The target is a bacterial Activator of Hsp90 ATPase homologue 1/2-like C-terminal domain-containing protein.

Target sequence: MSGVVEKTLRLTASPERVWNALTDPMELRQWFPEDAELDPRPGSAGWFEWTDHGRFSVRIEEMEPPVRLVWTWAREPGVALDEGHRTTVEWTLTRRDDGGTTLRVRESGFADRKHRDQNDAGWDEELDELVQHLEEDPVSRARPTEGRKAGSRPRPRR

Starting binder sequence: MSKEEYQKAIRRAFEVMKVASYEDYQELKEAKREFRRAWKKEEDEETLLEARNELMSLVERVAAKQ

All structures and binding effects described here come from computer prediction, not laboratory measurement.

## Variant 1

Problem: How do the binder edits Ile10Phe and Arg11Lys in helix 1, with Glu54Leu in helix 3, affect the starting design?

Solution: They are predicted to impair binding greatly and are discarded. Ile10 and Arg11 originally rest against target Thr51, Ile10 also meets Asp52, and Glu54 pairs with target Arg158. The variant has no reliable placement, so any crowding by phenylalanine remains conjecture.

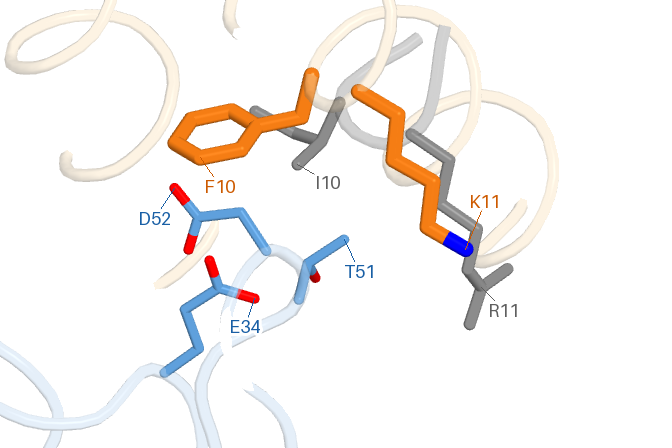
Ile10Phe and Arg11Lys with target Glu34, Thr51 and Asp52, showing old side chains in gray, new in orange and target residues in blue. Here and below, any dashes link polar atoms that lie close in one sampled model; only those that persist from model to model count as bonds in the text.

## Variant 2

Problem: What follows from Phe14His in helix 1, Gln26Lys in helix 2 and the loop edit Glu43Arg?

Solution: The variant scores above the start and becomes the best design so far. His14 lies against target Asp52 as phenylalanine did, perhaps suiting the acid better because it is polar. Arg43 newly grazes target residues 156 to 158, while position 26 still lacks a stable partner. No edit can be credited alone.

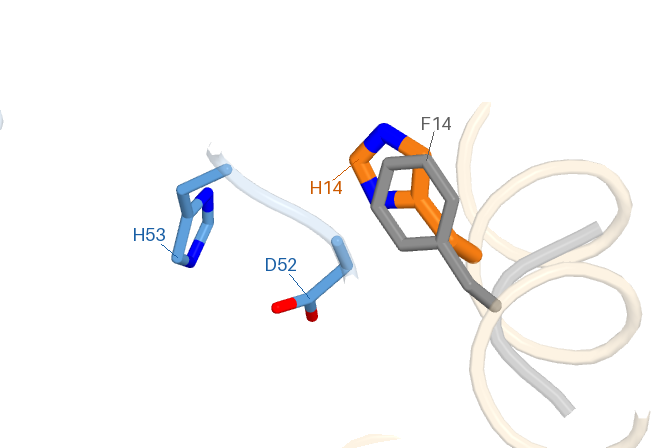
Phe14His with target Asp52 and His53.

## Variant 3

Problem: How does helix 2 respond to Arg33Met, Arg36Lys and Arg37Lys?

Solution: This is a much poorer predicted binder than the best design so far, which stands. Arg33 and Arg37 lose their salt bridges to target Glu129. In a different binding orientation, Lys36 takes that partner instead of Glu34 and Asp52, and Met33 only brushes target Arg29 and Gln30. Lysine keeps the charge but may lack arginine's reach and multiple hydrogen bonds.

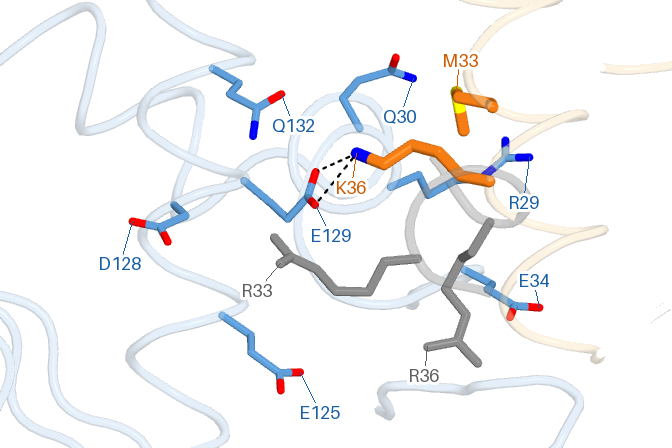
Arg36Lys and Arg33Met with target Arg29, Gln30, Glu34 and Glu129.

## Variant 4

Problem: What happens with Tyr6Asn and Gln7Asp in helix 1, plus Asp44Tyr in the loop?

Solution: The variant scores far below the best design so far and is dropped. Tyr6 had packed and hydrogen-bonded with target Glu34, Gln7 lay against target Thr51, and Asp44 had no lasting contact. No dependable complex emerges, possibly because the shorter helix 1 residues cannot cover that surface.

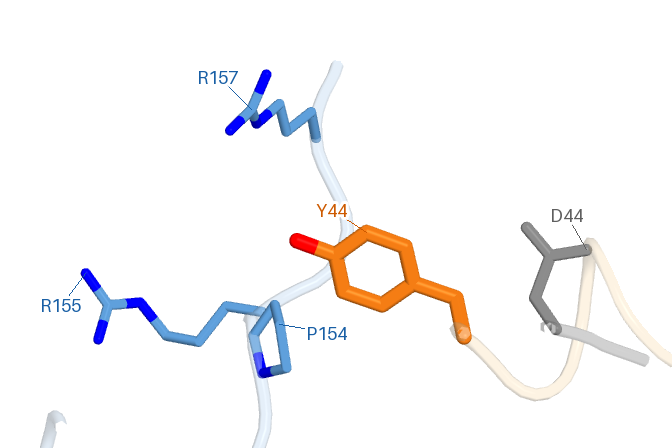
Asp44Tyr with target Pro154, Arg155 and Arg157.

## Variant 5

Problem: What do Lys32Leu and Arg36Ile in helix 2 do alongside the loop edit Glu42Asp?

Solution: They are predicted to impair binding severely and are not kept. Both salt bridges to target Asp52 vanish, and Ile36 merely skims Glu34, consistent with hydrocarbons being poor partners for acids. The binder shifts, pairing Asp42 with target Arg29 but losing salt bridges to target Glu125 and Glu129.

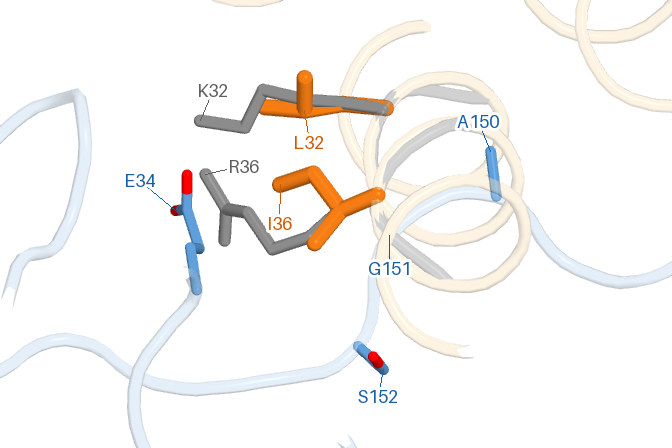
Arg36Ile and Lys32Leu with target Glu34, Ala150, Gly151 and Ser152.

## Variant 6

Problem: How does His14Phe in helix 1 fare with Glu42Gln in the loop and Leu49Gln in helix 3?

Solution: Predicted binding is essentially unchanged, so the best design so far stays. The binder moves, but either ring at position 14 meets target Asp52. Gln42 gives up a faint touch on target Pro156, and position 49 remains unengaged.

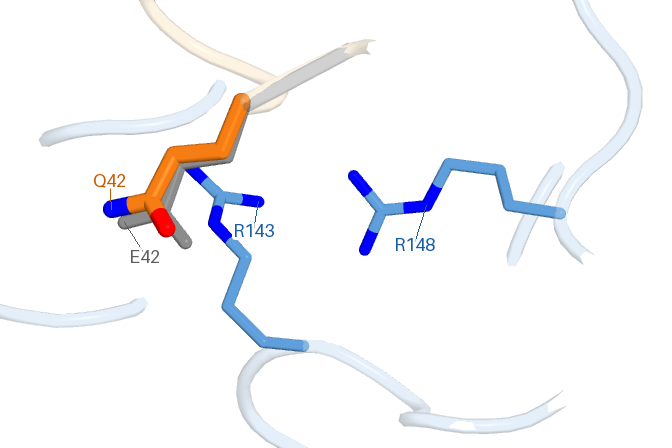
Glu42Gln with target Arg143 and Arg148.

## Variant 7

Problem: What about His14Phe and Val19Ile in helix 1, with Arg43Glu in the loop?

Solution: The variant scores well below the best design so far and is set aside. Phe14 still meets target Asp52, position 19 engages nothing steadily, and Glu43 loses arginine's light contact with the target's tail. Since variant 6 tolerates Phe14, suspicion falls on the other edits, though these contacts hardly explain so large a drop.

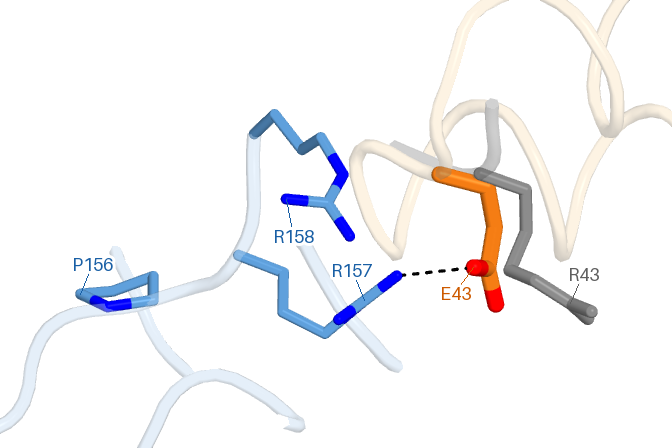
Arg43Glu with target Pro156, Arg157 and Arg158.

## Variant 8

Problem: What results from Arg11Ser in helix 1 with Arg33Tyr and Arg36Lys in helix 2?

Solution: A far poorer predicted binder results, and it is discarded. Ser11 loses target Thr51, and Tyr33 trades target Glu129 for packing against Arg29. As in variant 3, the binder docks differently and Lys36 leaves target Glu34 and Asp52 for Glu129, suggesting that these arginines help set the orientation.

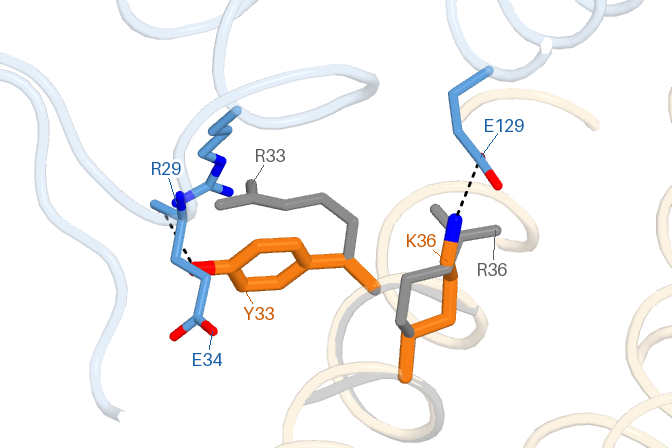
Arg33Tyr and Arg36Lys with target Arg29, Glu34 and Glu129.

## Variant 9

Problem: How does Arg11Ile in helix 1 perform with the loop edits Glu42Gln and Asp44Pro?

Solution: The combination is predicted to improve binding and becomes the best design so far. Ile11 preserves packing on target Thr51, so charge seems unnecessary there. Neither new loop residue holds the target, but Arg43 gains a salt bridge to target Glu136, perhaps helped by losing two acidic neighbors. Binder Lys3 loses its pairing with target Asp35.

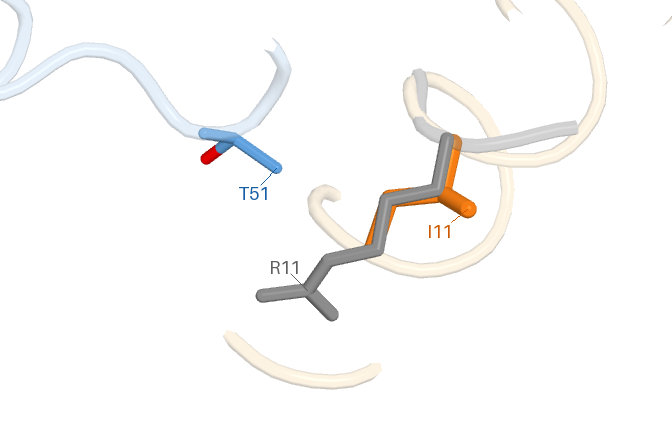
Arg11Ile with target Thr51.

## Variant 10

Problem: What is the effect of Tyr6Glu in helix 1 with Glu27Pro and Lys29Asn in helix 2?

Solution: The variant scores far below the best design so far and is abandoned. Tyr6 had engaged target Glu34, and Lys29 target Glu125. The new arrangement is uncertain, but Glu6 could repel Glu34, and proline could disrupt the helix even though Glu27 had no stable partner.

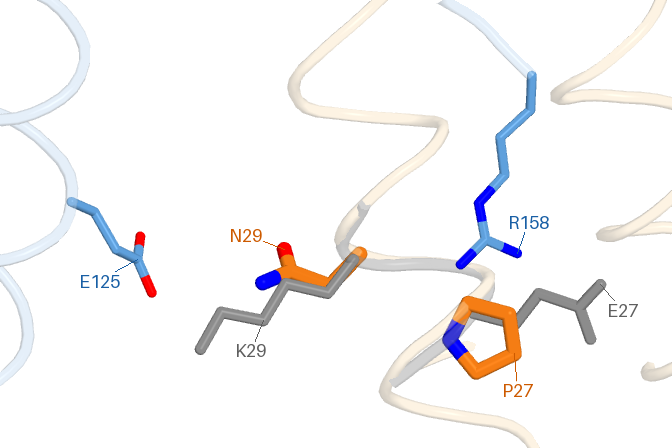
Lys29Asn and Glu27Pro with target Glu125 and Arg158.

## Variant 11

Problem: What do Glu34Trp, Arg36Phe and Lys41Thr do in the binder's helix 2?

Solution: They make a much poorer predicted binder, with no trustworthy docking, and are dropped. Arg36 had bridged target Glu34 and Asp52 while resting on Trp50, and Lys41 had engaged target Gln30, His133 and Glu136. Neither replacement can form salt bridges. The binder's own Glu34 had no steady contact to lose.

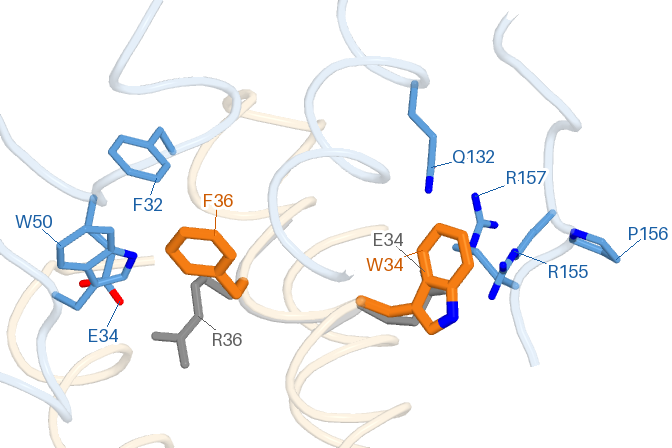
Arg36Phe and Glu34Trp with target Phe32, Glu34, Trp50 and Gln132.

## Variant 12

Problem: How do Tyr6Glu and Gln7Asn in helix 1 combine with Arg36Leu in helix 2?

Solution: They are predicted to impair binding sharply and go no further. Target Glu34 loses both Tyr6 and Arg36, and the side chain that met target Thr51 from position 7 shortens. Exchanging favorable partners for an acid and a hydrocarbon may explain why no convincing complex forms.

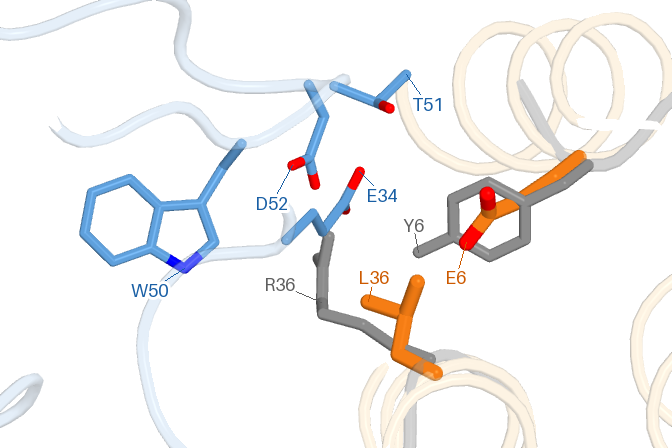
Arg36Leu and Tyr6Glu with target Glu34, Trp50, Thr51 and Asp52.

## Variant 13

Problem: What follows from Arg37Met, Lys40Asn and Lys41Asn toward the end of helix 2?

Solution: Scoring far below the best design so far, the variant is rejected. The edits remove the charges that paired with target Glu129 and Glu136, along with Lys40's hydrogen bonds to the backbone of target Trp31 and Phe32. Asparagine may be too short to substitute, though the new placement is unresolved.

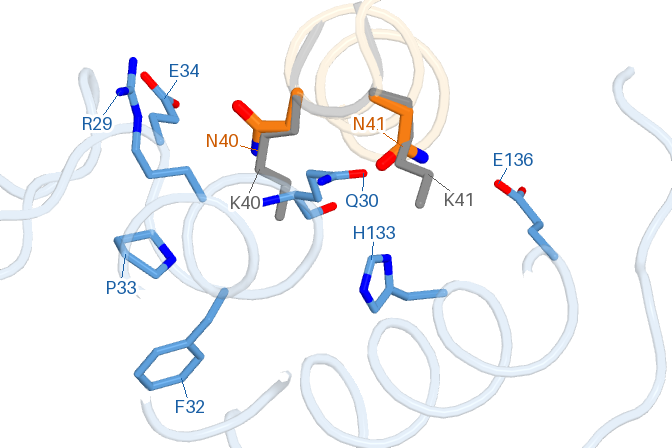
Lys40Asn and Lys41Asn with target Gln30, Phe32, His133 and Glu136.

## Variant 14

Problem: How do Arg36Asn and Lys41Ser in helix 2 fare with Glu50Gln in helix 3?

Solution: This is a far poorer predicted binder and is not retained. Glu50 only grazed target Arg157, so the likelier cost is the loss of salt bridges to target Glu34, Asp52 and Glu136. With these short, neutral replacements, the binder finds no reliable position.

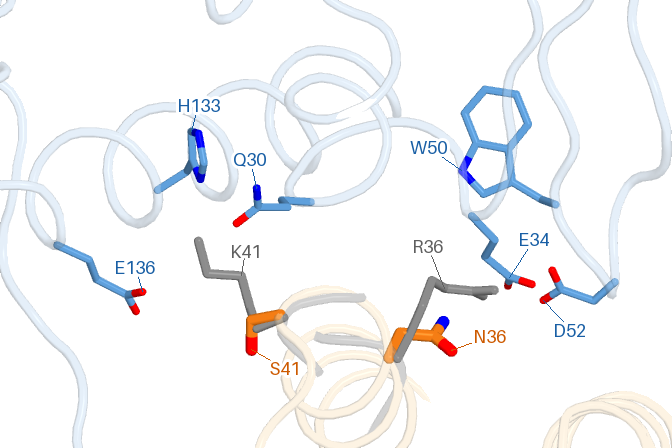
Arg36Asn and Lys41Ser with target Glu34, Asp52, His133 and Glu136.

## Variant 15

Problem: What happens with Glu27Gln and Lys29Asp in helix 2, plus Glu54Asp in helix 3?

Solution: The variant scores below the best design so far, which stays. Position 29 goes from pairing with target Glu125 to placing a like charge beside it, a plausible penalty since the other edited positions lack stable contacts. As the binder shifts, Arg33 loses target Asp128 and Lys3 regains target Asp35.

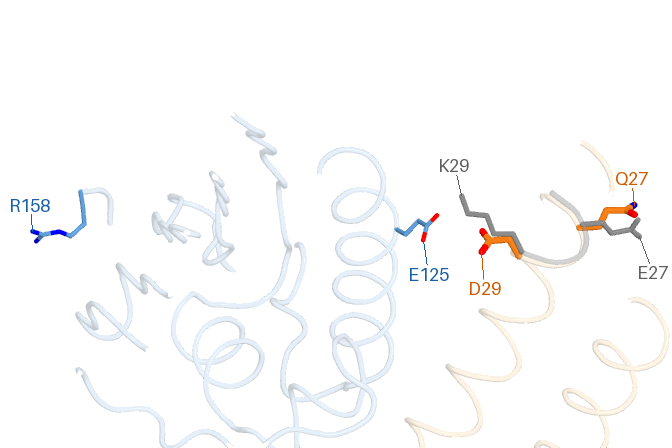
Lys29Asp and Glu27Gln with target Glu125 and Arg158.

## Variant 16

Problem: What comes of Ile11Met and Glu15Asn in helix 1, with Lys29Asn in helix 2?

Solution: A better predicted binder emerges and becomes the best design so far. In a shifted position, flexible Met11 reaches target Asp52 as well as Thr51. Asn29 replaces the salt bridge to target Glu125 with a hydrogen bond, while position 15 remains without a partner. The edits' separate contributions are unknown.

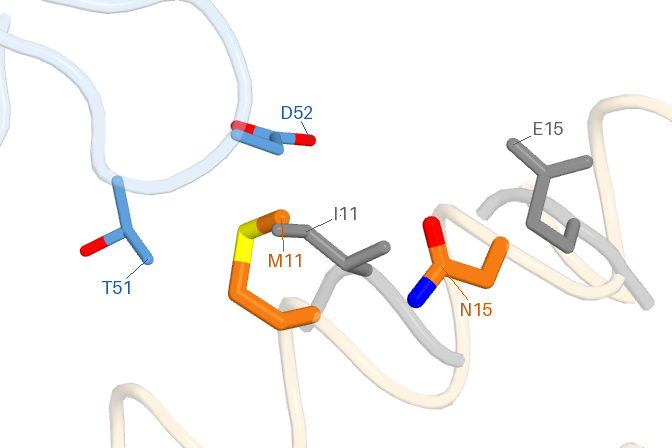
Ile11Met and Glu15Asn with target Thr51 and Asp52.

## Variant 17

Problem: How do Arg36His and Lys40Thr in helix 2 perform with Arg43Lys in the loop?

Solution: They are predicted to impair binding heavily and are discarded. The original side chains reached target Glu34 and Asp52, the backbone of Trp31 and Phe32, and Glu136, respectively. No credible docking remains, perhaps because histidine and threonine lack both length and a dependable positive charge.

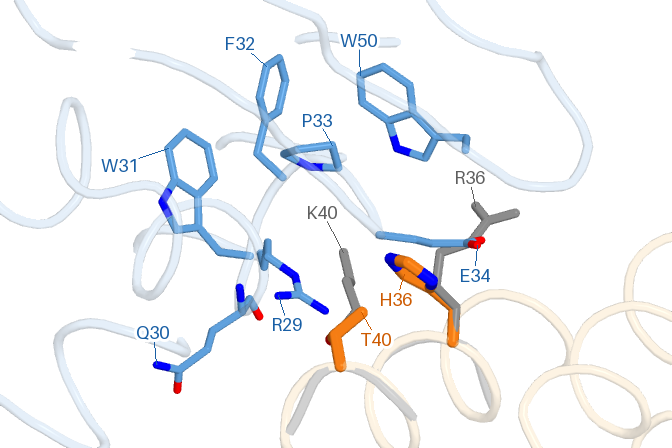
Lys40Thr and Arg36His with target Trp31, Phe32, Glu34 and Trp50.

## Variant 18

Problem: What do His14Lys in helix 1 and Arg36Val and Arg37Ile in helix 2 do together?

Solution: The variant scores far below the best design so far and is dropped. Lys14 adds a backbone hydrogen bond to target Asp52, but Val36 and Ile37 only brush Glu34 and Glu129, where the arginines formed salt bridges. The binder slides, losing hydrogen bonds to target Glu125. New Lys3 pairings with target Asp35 and Glu49 apparently cannot compensate.

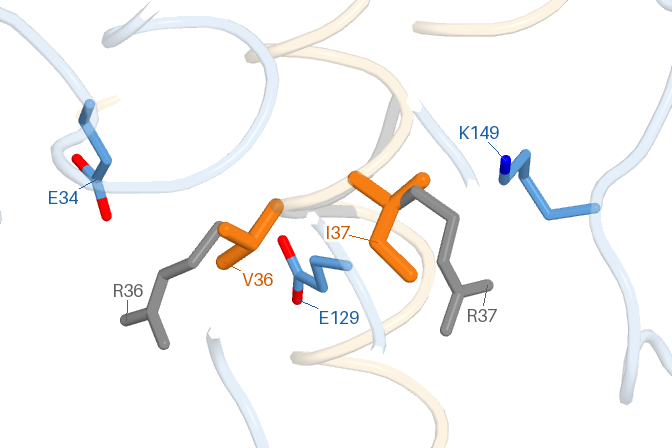
Arg36Val and Arg37Ile with target Glu34, Glu129 and Lys149.

## Variant 19

Problem: How does Lys40Arg in helix 2 fare with the loop edits Arg43Ala and Pro44Asp?

Solution: It is a poorer predicted binder than the best design so far and is not kept. The binder shifts, with Arg40 retaining lysine's backbone hydrogen bonds and adding a salt bridge to target Glu129. Ala43 forfeits target Glu136, and position 44 stays unengaged. The loop edits may outweigh the new contact, but Arg40 is not tested alone.

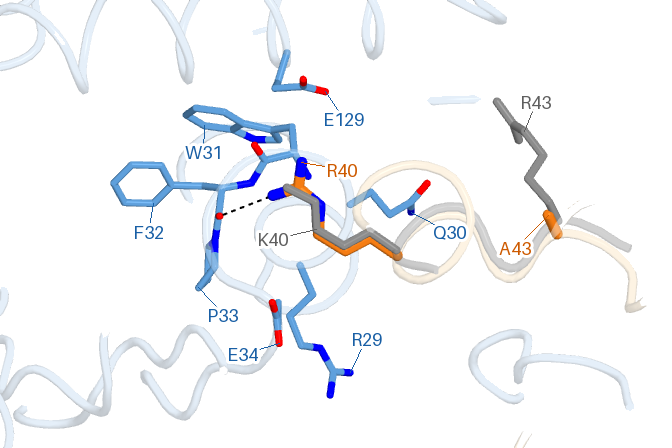
Lys40Arg and Arg43Ala with target Trp31, Phe32, Glu34 and Glu129.

## What the predictions favor

The overall best is variant 16, which builds on variants 2 and 9. It has a confidently modelled interface and is a far better predicted binder than the start.

Final binder sequence: MSKEEYQKAIMRAHNVMKVASYEDYKELNEAKREFRRAWKKQRPEETLLEARNELMSLVERVAAKQ

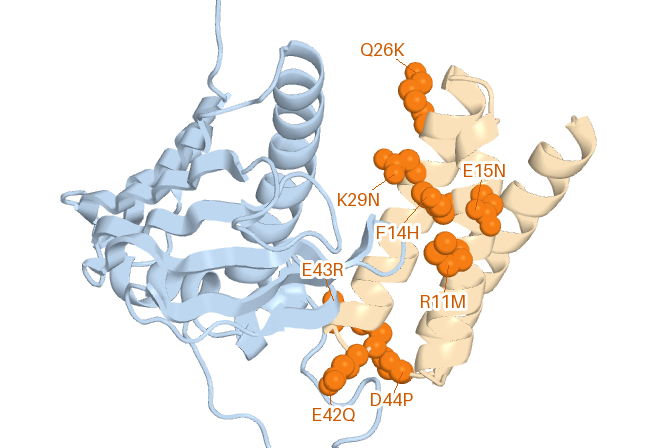
The final complex, with the target pale blue, the binder pale orange and side chains that differ from the start as orange spheres.

Against this acidic surface, the predictions favor long, positive side chains on binder helix 2. Arg36 bridges target Glu34 and Asp52, and every variant replacing it scores far lower, though always with other edits. Lys32 also pairs with target Asp52, Arg33 with Asp128 and Glu129, and Arg37 with Glu129. Lys40 reaches the target backbone at Trp31 and Phe32, while Lys41 and the loop's Arg43 share target Glu136. At position 29, neutral asparagine can serve target Glu125.

On helix 1, the predictions favor Tyr6 against target Glu34, with Gln7, Ile10, Met11 and a ring at position 14 covering target Thr51 and Asp52. They disfavor acids at binder positions 6, 29 and 43, and short or hydrophobic replacements for the basic residues from positions 32 to 41.